Questions and answers on a minibinder for a CMP/dCMP-type deaminase domain protein

How does a small protein hold a surface that is greasy in one place and strongly basic in the next? That is the problem posed by this site on a CMP/dCMP-type deaminase domain-containing protein from Candidatus Macondimonas diazotrophica. Its helices offer tryptophan, phenylalanine, methionine and valine among several arginines and a lysine, and beside them runs a strand whose backbone can pair with a partner. A binder needs nonpolar side chains, acidic ones and a strand of its own, each in the right place. All structures and binding outcomes here are computer predictions; none has been measured in a laboratory.

Target sequence: MGAKVDKWTLRFLSMAQSVARWSKDPSTRVGAVLVSPDRRIVIPGYNGLPRGIEDSTDRLLNREWKLRTILHAEHNAILTARQDVSGWTMYVTHHPCSNCAAVMVQSGIGAVHYIRDDAFEDKWRCSLETAGILFKEAGVHVEGHRLWMG

Starting binder, 89 residues: SPLLFILRPIAAYLPPNDDDDDDDDPDGEIIIQLPDGEIRIPLNITEEELKDLLKSRFDVPDEMIDEFVDALFAGDEDALDRFFDKYFN

The two are predicted to dock like this:
């Protein structure tokens, strides 16, 4: 099976990259697409402050305040679904953090596909290793992808 | 901008001229779920029907919708890239 990425995985990861461009986060813009098993329901999400909360540049540059208030792309997608997402697949531009992994496990997400980013993964290694433990114990399929774009 | 969240998934699924991908339910539909609603798009939607659906649902210039749908059904990926850069950069 080599390293060839399935056509739909490429499509949804590319879609997640486009969604990430709308995040206002000054450091890391994350996009996610949550997809039903039959691929008929598609739910985008990106990291940002909750709806109705002023997301001025000053607030987003206040790192401590941002980290306490920002919602992750994966979490936003799950909240938008408003239905049982057991067995659904999450496509996301970065490896999920431990908190998002816990939410995905609790929600019954069956698979996670993400784009590898060595600098991001080195920076957040402890949280991402914890996420990996949660996914493994819950039987969630997790696959990282490298997308080469010149 | 909720329109971007809708147009991107549409571009991933349409036009469905790919018999080799096997998702062959011609009367199925794609549901794009957003925080404030959903949009349902039949997999067998015609170019004119898609234009009508998008123009009726969103308060944007008709020319914008025409440009998107024309590029989409022509299979012109460069035109689609230029469209997204032009309107959603």

What does the starting binder bring? Its first helix sets Leu4, Phe5, Arg8, Pro9 and Tyr13 against the target's helices. An acidic loop follows, with Asp18, Asp21 and Asp25 pairing with the target's Arg11, Lys7 and Arg40. Then a strand, through Ile31 and Gln33, pairs with the target's Arg40 and Val42. Each round below makes one or more mutations in the baseline, meaning the best design so far.

1. Is it correct to say that the variant with Leu4 to Glu, Phe5 to Leu and Arg8 to Lys outperforms the baseline in binding the target? Correct; it is predicted to bind better, and it becomes the new baseline. Leu4 only touches the target's Trp22, while Glu4 keeps that contact, hydrogen-bonds to Trp22 and forms a salt bridge with Arg21. Leu5 gives up Phe5's contact with Tyr46 but keeps Val19, Trp22 and Pro44. Lys8 still hydrogen-bonds to Ser18, without Arg8's close approach to Arg21. Better charge matching near Arg21 may explain the gain, though the three mutations are not separated.

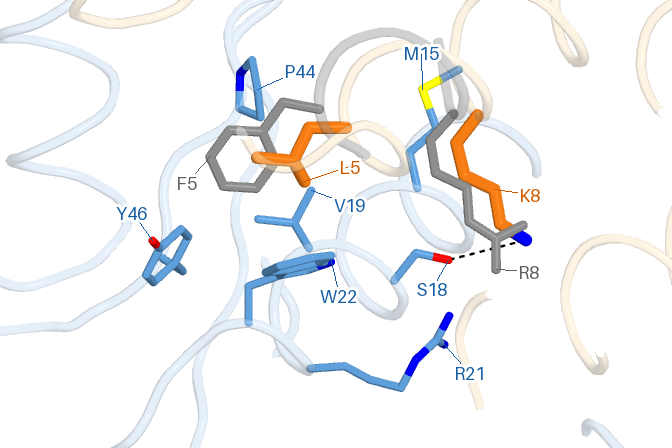
Phe5 to Leu and Arg8 to Lys, with the old side chains in gray, the new ones in orange and target residues such as Val19, Arg21, Trp22 and Pro44 in blue. Here and below, any dashes link polar atoms that lie close in one sampled model; only those that persist from model to model count as bonds in the text.

2. Sort the combination of Glu4 to Leu, Tyr13 to Phe and Gln33 to Leu into one of three bins: stronger binder, weaker binder or no change. Weaker binder, by prediction, so the baseline stays. Leu4 loses the salt bridge to Arg21 and the hydrogen bond to Trp22. Phe13 still touches Trp8, Phe12 and Val42 but cannot make Tyr13's hydrogen bond to the backbone of Arg39. Leu33 keeps the strand pairing with Val42, yet loses hydrogen bonds to Gln83 and to the backbone of Thr80 and Ala81. All three mutations remove polar groups that were in use, a likely reason for the loss, but their shares are unknown.

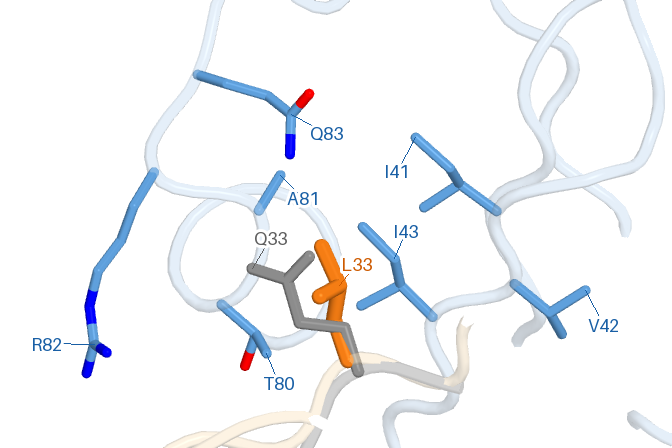
Gln33 to Leu, beside the target's Val42, Ile43, Thr80, Ala81 and Gln83.

3. Claim: the Pro9 to Glu variant and the baseline bind the target about equally. True or false? False; the variant is predicted to bind far worse, and it is dropped. Like Pro9, Glu9 sits against the target's Met15 and Val42. Elsewhere, Glu4 loses its contacts with Trp22 and Tyr13 loses Phe12, while Ser1 gains a backbone hydrogen bond to Trp22 and Asp22 one to Trp8. The probable trouble is a charged side chain placed against two nonpolar ones.

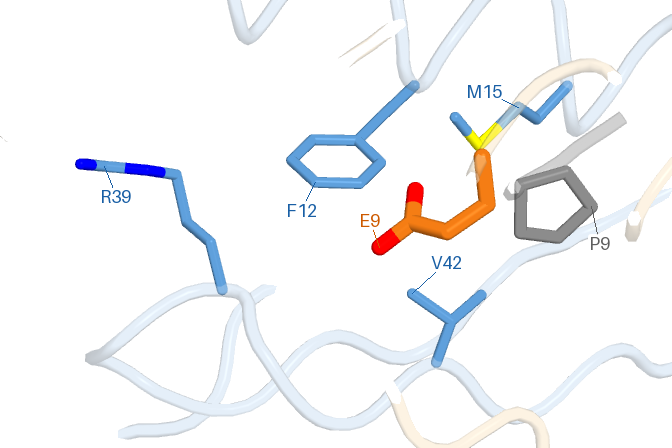
Pro9 to Glu, with the target's Phe12, Met15, Arg39 and Val42.

4. Does the variant with Glu4 to Asp, Ala12 to Pro, Asp20 to Ala and Gln33 to Phe outperform the baseline? No; it is predicted to be far weaker, and the baseline stands. In the baseline, Glu4 holds Arg21 and Trp22, Asp20 forms salt bridges with Lys7 and Arg11, Gln33 bonds around Thr80, Ala81 and Gln83, and Ala12 lies near the target's helix. The model finds no trustworthy placement for the variant, so its new contacts cannot be read. Losing Asp20's charge beside two basic residues probably hurts, but four mutations arrive together and none can be singled out.

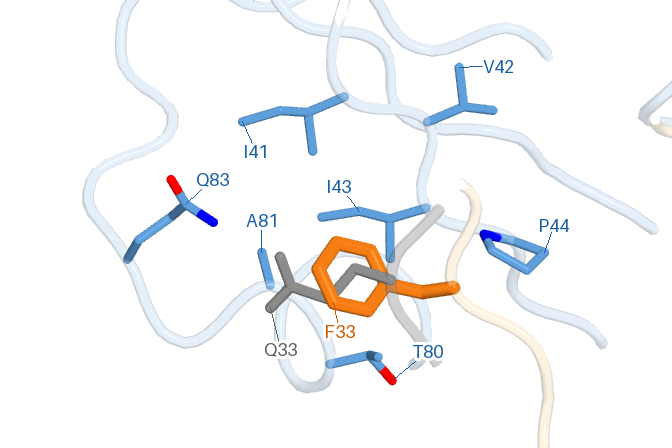
Gln33 to Phe, with the target's Val42, Ile43, Thr80, Ala81 and Gln83.

5. Which bin suits Asp18 to Asn: stronger binder, weaker binder or no change? Weaker binder, according to the prediction, and the mutation is not kept. Asp18 lies in the acidic loop. It pairs with the target's Arg11 in the starting design, but in the current baseline it has no lasting contact with the target, and neither does Asn18. The contacts therefore do not explain the result.

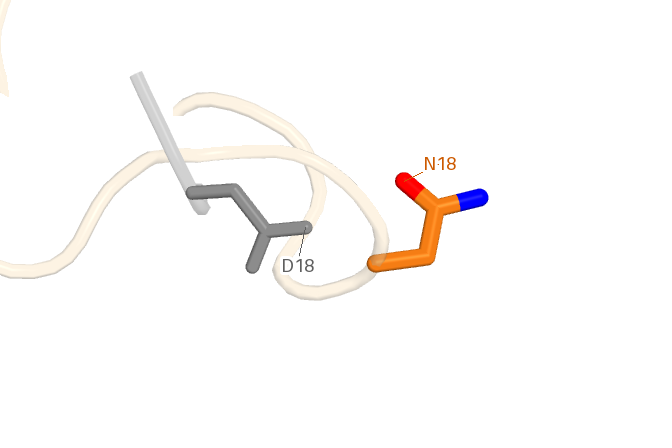
Asp18 to Asn, with the old binder laid onto the new pose and no target residue close enough to be drawn.

6. True or false: with Tyr13 to His, the variant and the baseline bind the target about equally? True, about equally, as far as the prediction can tell; the baseline keeps Tyr13. His13 still touches the target's Trp8 and Phe12 and still hydrogen-bonds to the backbone of Arg39. It loses Val42, while the binder's Leu43 gains a contact with Arg40. Histidine is also aromatic and polar, which plausibly lets it stand in for tyrosine.

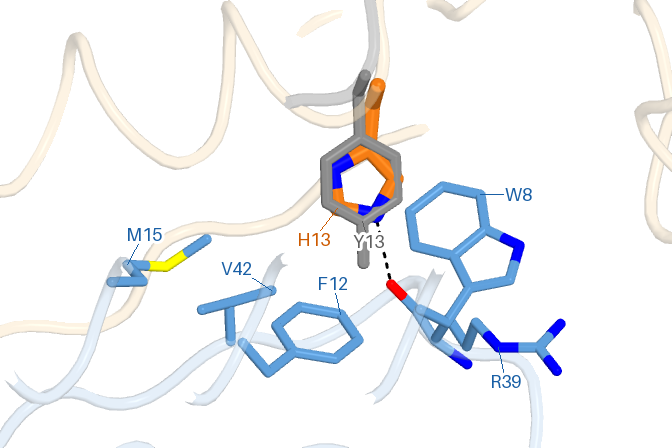
Tyr13 to His, with the target's Trp8, Phe12, Met15, Arg39 and Val42.

7. Is it correct to say that the Pro9 to Leu variant outperforms the baseline? Incorrect; predicted performance is on par, and Pro9 remains. Leu9 covers the same two target residues, Met15 and Val42, although Glu4 loses its contacts with Trp22. Glu9 touches that same pair and is predicted to do far worse, so the nonpolar character of leucine probably matters here.

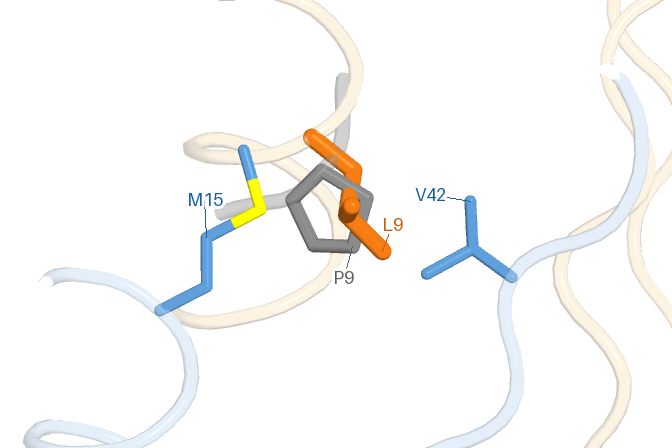
Pro9 to Leu, with the target's Met15 and Val42.

8. Where does Gln33 to Asp belong: stronger, weaker or no change? Weaker, and by a large predicted margin, so the baseline is unchanged. Gln33 is on the binder's strand, where it pairs with Val42 through its backbone, touches Ile43 and Ala81, and hydrogen-bonds to Gln83 and to the backbone of Thr80 and Ala81. With Asp33 the model gives no dependable pose. This is a single mutation, so the loss belongs to it. Aspartate is shorter and carries a charge, which likely makes it a poor substitute for a neutral amide.

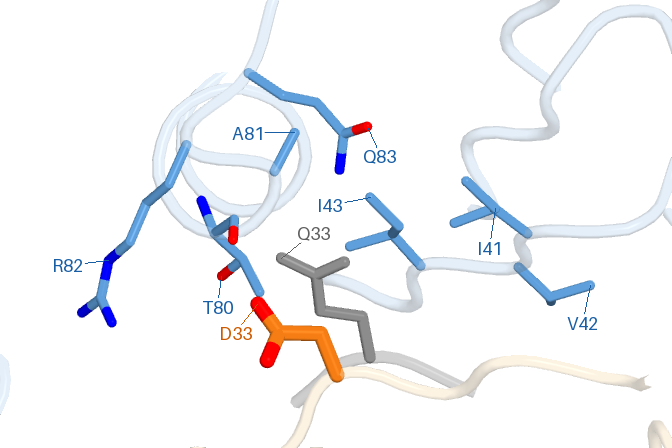
Gln33 to Asp, with the variant laid onto the earlier design's pose, near the target's Val42, Ile43, Thr80, Ala81 and Gln83.

9. Claim: a variant with Glu4 to Asp, Lys8 to Arg, Asp23 to Glu and Asp36 to Gly binds about as well as the baseline. True or false? True, about equally, in the prediction; none of the four is carried forward. Asp4 keeps Trp22 but not the salt bridge to Arg21. Arg8 keeps Ser18 but again sits close to Arg21. Glu23 loses Asp23's salt bridge to Arg40, and Gly36 loses a marginal approach to Arg51. These changes keep each charge except at position 36, which may be why the sum is so mild.

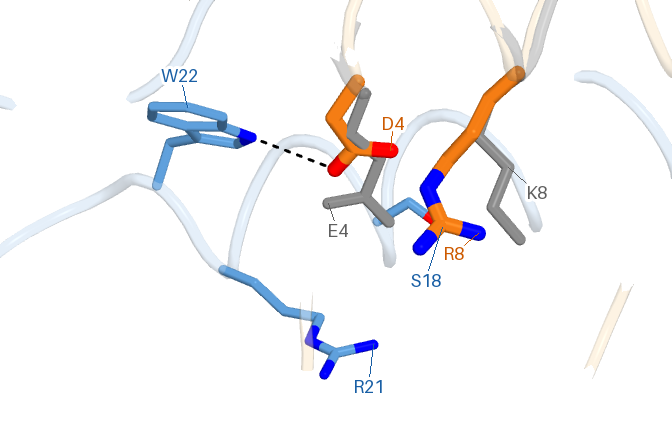
Lys8 to Arg and Glu4 to Asp, with the target's Ser18, Arg21 and Trp22.

10. Is the variant with Glu4 to Tyr, Tyr13 to Arg and Asp25 to Asn a better binder than the baseline? No; it is predicted to be far worse, and the baseline holds. Glu4 had paired with Arg21, Tyr13 had rested among Trp8, Phe12 and Val42, and Asp25 had come just within reach of Arg40. The variant has no reliable modelled pose. Together the mutations remove two negative charges and add a positive one facing a basic surface, a probable cause, though not one that can be pinned on any single position.

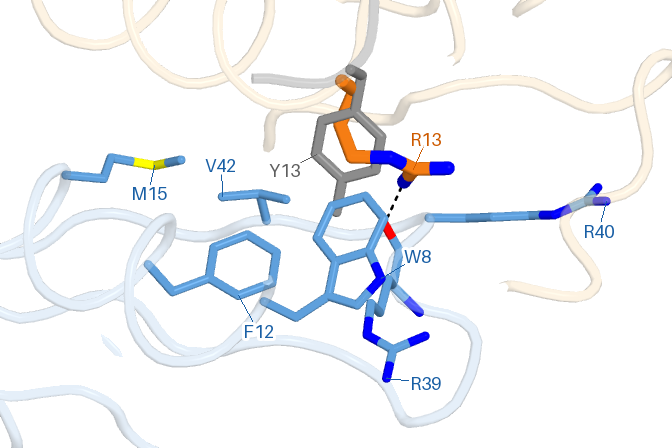
Tyr13 to Arg, with the target's Trp8, Phe12, Met15, Arg39, Arg40 and Val42.

11. Sort Pro9 to Val: stronger binder, weaker binder or no change? Stronger binder, by prediction, and Val9 joins the baseline. Val9 touches Met15 but no longer Val42. Around it, Leu5 gains Met15, Ser1 gains a backbone hydrogen bond to Trp22, and Glu4 exchanges its Trp22 contacts for a hydrogen bond to Ser18. Lys8 no longer rests against Ser18. Valine suits a nonpolar neighbor, but so does leucine, and this mix of gains and losses does not show why valine ranks higher.

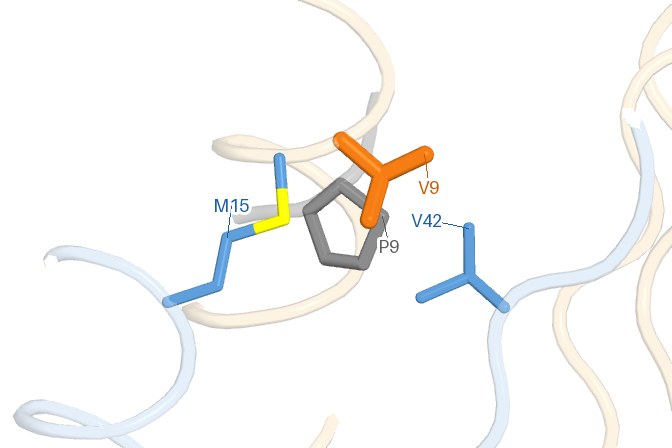
Pro9 to Val, with the target's Met15 and Val42.

12. Leu5 to Phe, Val9 to Gln, Tyr13 to Phe and Asp36 to Asn are made together. True or false: this variant and the baseline bind about equally? False; the variant is predicted to bind far worse and is set aside. Phe5 keeps every contact of Leu5 and adds Val42, and Gln9 touches Met15 and Val42. Phe13 keeps Trp8 and Arg39 but loses the hydrogen bond to Arg39's backbone. Asn36 loses a faint approach to Arg51. Further off, Ile31 and Gln33 lose their backbone pairing with Val42, and Ile30 loses Arg40. The weakened strand pairing probably contributes, but no one mutation can be blamed.

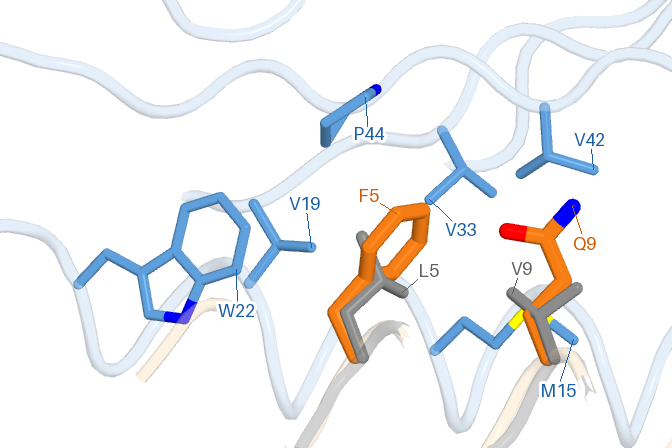
Leu5 to Phe and Val9 to Gln, with the target's Met15, Val19, Trp22, Val42 and Pro44.

13. Is it correct that the Leu43 to Trp variant outperforms the baseline? Incorrect; it is predicted to underperform, and Leu43 stays. Leu43, in a loop, rests against the target's Arg40. Trp43 finds no stable partner on the target, and Ile30 lets go of Arg40 too, while Asp25 picks it up. Tryptophan's extra bulk may be hard to fit here.

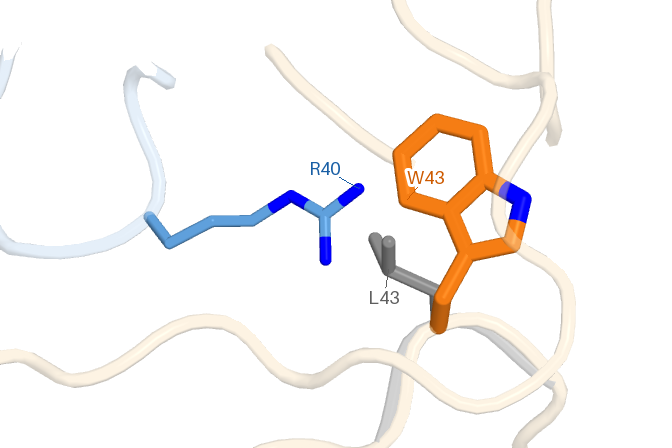
Leu43 to Trp, with the target's Arg40.

14. Which bin for Leu5 to Phe on its own: stronger, weaker or no change? No change is predicted, and Leu5 is retained. Phe5 touches the same Met15, Val19, Trp22 and Pro44. Val9 and Tyr13 each gain Val42, while Lys8 loses a hydrogen bond to Ser14 and Ala12 loses its contact with Arg11. Both side chains are large and nonpolar, which is probably why either serves.

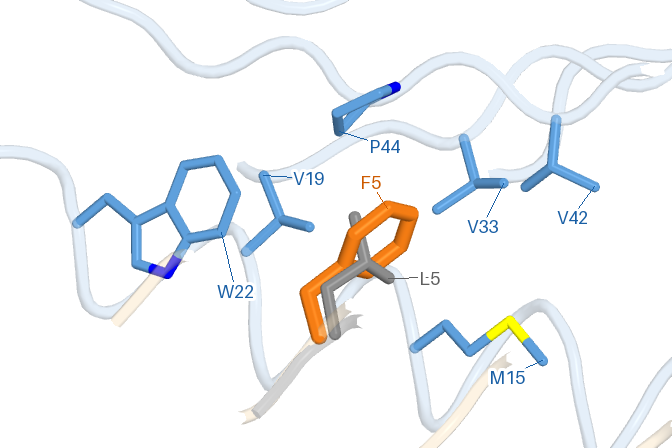
Leu5 to Phe, with the target's Met15, Val19, Trp22, Val42 and Pro44.

15. Claim: with Ala12 to Ile, Tyr13 to Lys and Ile31 to Pro, the binder matches the baseline. True or false? False; it is predicted to be far worse, and the baseline remains. Ala12 had lain against Arg11, Tyr13 had held Trp8 and Arg39, and Ile31 had paired through its backbone with Arg40 and Val42. The variant's modelled position is too uncertain to interpret. Proline lacks the backbone hydrogen that strand pairing uses, so it is a likely contributor, but the round does not isolate it.

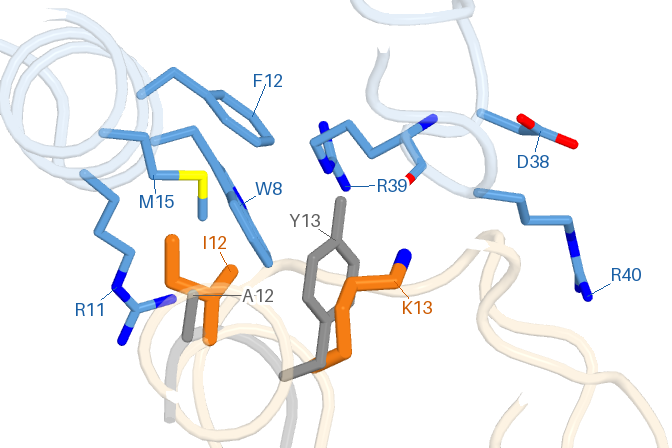
Tyr13 to Lys and Ala12 to Ile, with the target's Trp8, Arg11, Phe12, Met15, Arg39 and Arg40.

16. Does a variant with Ser1 to Ile, Glu29 to Trp, Ile31 to Asp and Ile32 to Arg outperform the baseline? It does not; the prediction is far worse, and nothing is carried forward. Ile31 had paired with Arg40 and Val42 while touching Ile41, and Ser1 had made a backbone hydrogen bond to Trp22. Glu29 and Ile32 had only marginal contact, with Arg40 and Val42. No credible pose emerges for the variant. Putting charges in place of two nonpolar strand residues probably harms it, though the four effects are tangled.

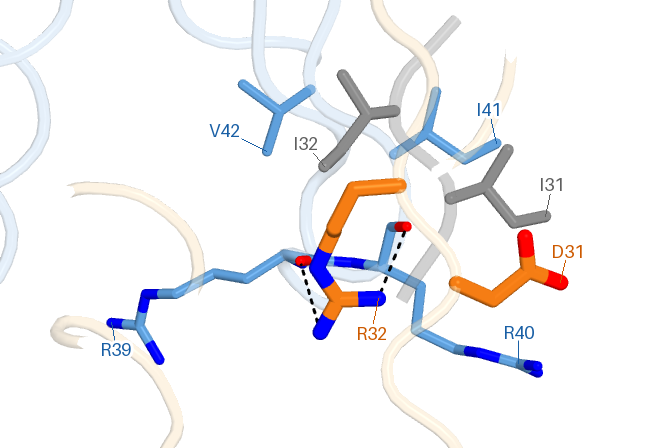
Ile31 to Asp and Ile32 to Arg, with the target's Arg39, Arg40, Ile41 and Val42.

17. Sort the set Ser1 to Gly, Ile10 to Val, Asp24 to Leu and Leu34 to Phe: stronger, weaker or no change? Stronger, by prediction, and all four enter the baseline. Phe34 keeps Leu34's contact with Pro44 and adds Trp22. Gly1 preserves the backbone hydrogen bond to Trp22, position 10 has no lasting target contact either way, and Leu24 stays at the fringe near Asp38 and Arg40. Lys8 also gains Met15. The larger aromatic surface of Phe34 is a plausible source of the gain, but it was not tested alone.

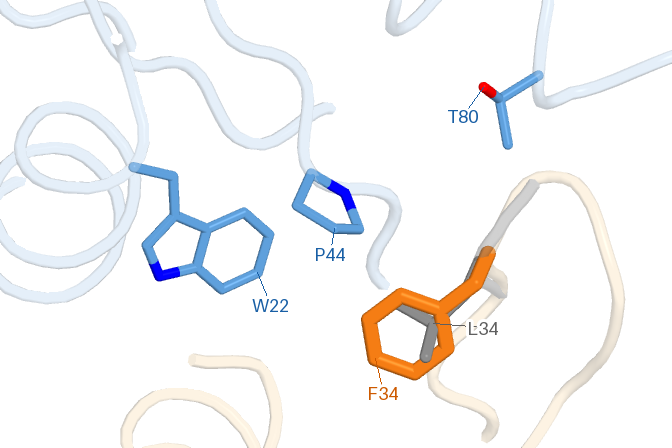
Leu34 to Phe, with the target's Trp22, Pro44 and Thr80.

Which design ends up best? It is the product of rounds 1, 11 and 17, predicted to bind far better than the starting binder, with a confidently modelled interface.

Final binder: GPLELILKVVAAYLPPNDDDDDDLDPDGEIIIQFPDGEIRIPLNITEEELKDLLKSRFDVPDEMIDEFVDALFAGDEDALDRFFDKYFN

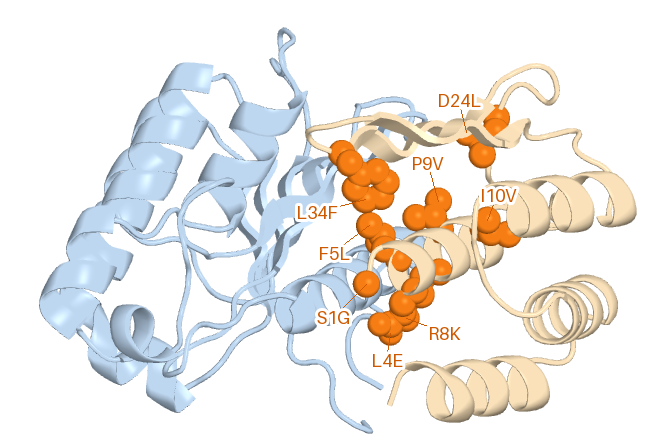
The whole final complex, with the target in pale blue, the binder in pale orange, and side chains that differ from the start shown as orange spheres.

What, then, does this target want from a binder? On the first helix, the predictions favor a large nonpolar residue at position 5, where Leu and Phe score alike, and a nonpolar one at 9, with Val ahead of Pro and Leu, and Glu to be avoided. They favor an acid at 4 near Arg21, and Tyr or His at 13, where an aromatic ring can also hydrogen-bond to Arg39's backbone. Phe, Lys and Arg at 13 appear only in losing combinations, so the case against them is suggestive.

On the strand, Gln33 is the clearest requirement: Asp alone is far worse, and Leu and Phe fail in company. Ile31 is best left to pair with Arg40 and Val42, since Pro and Asp there occur only in failing sets. Phe34 looks helpful but is unproven alone. In the loops, the predictions favor keeping Leu43 over Trp, and keeping Asp18, for reasons the contacts leave open. Asp20 and Asp22 face Lys7 in the final model, so acids there make sense, while extra positive charge near the target's arginines is a risk to weigh.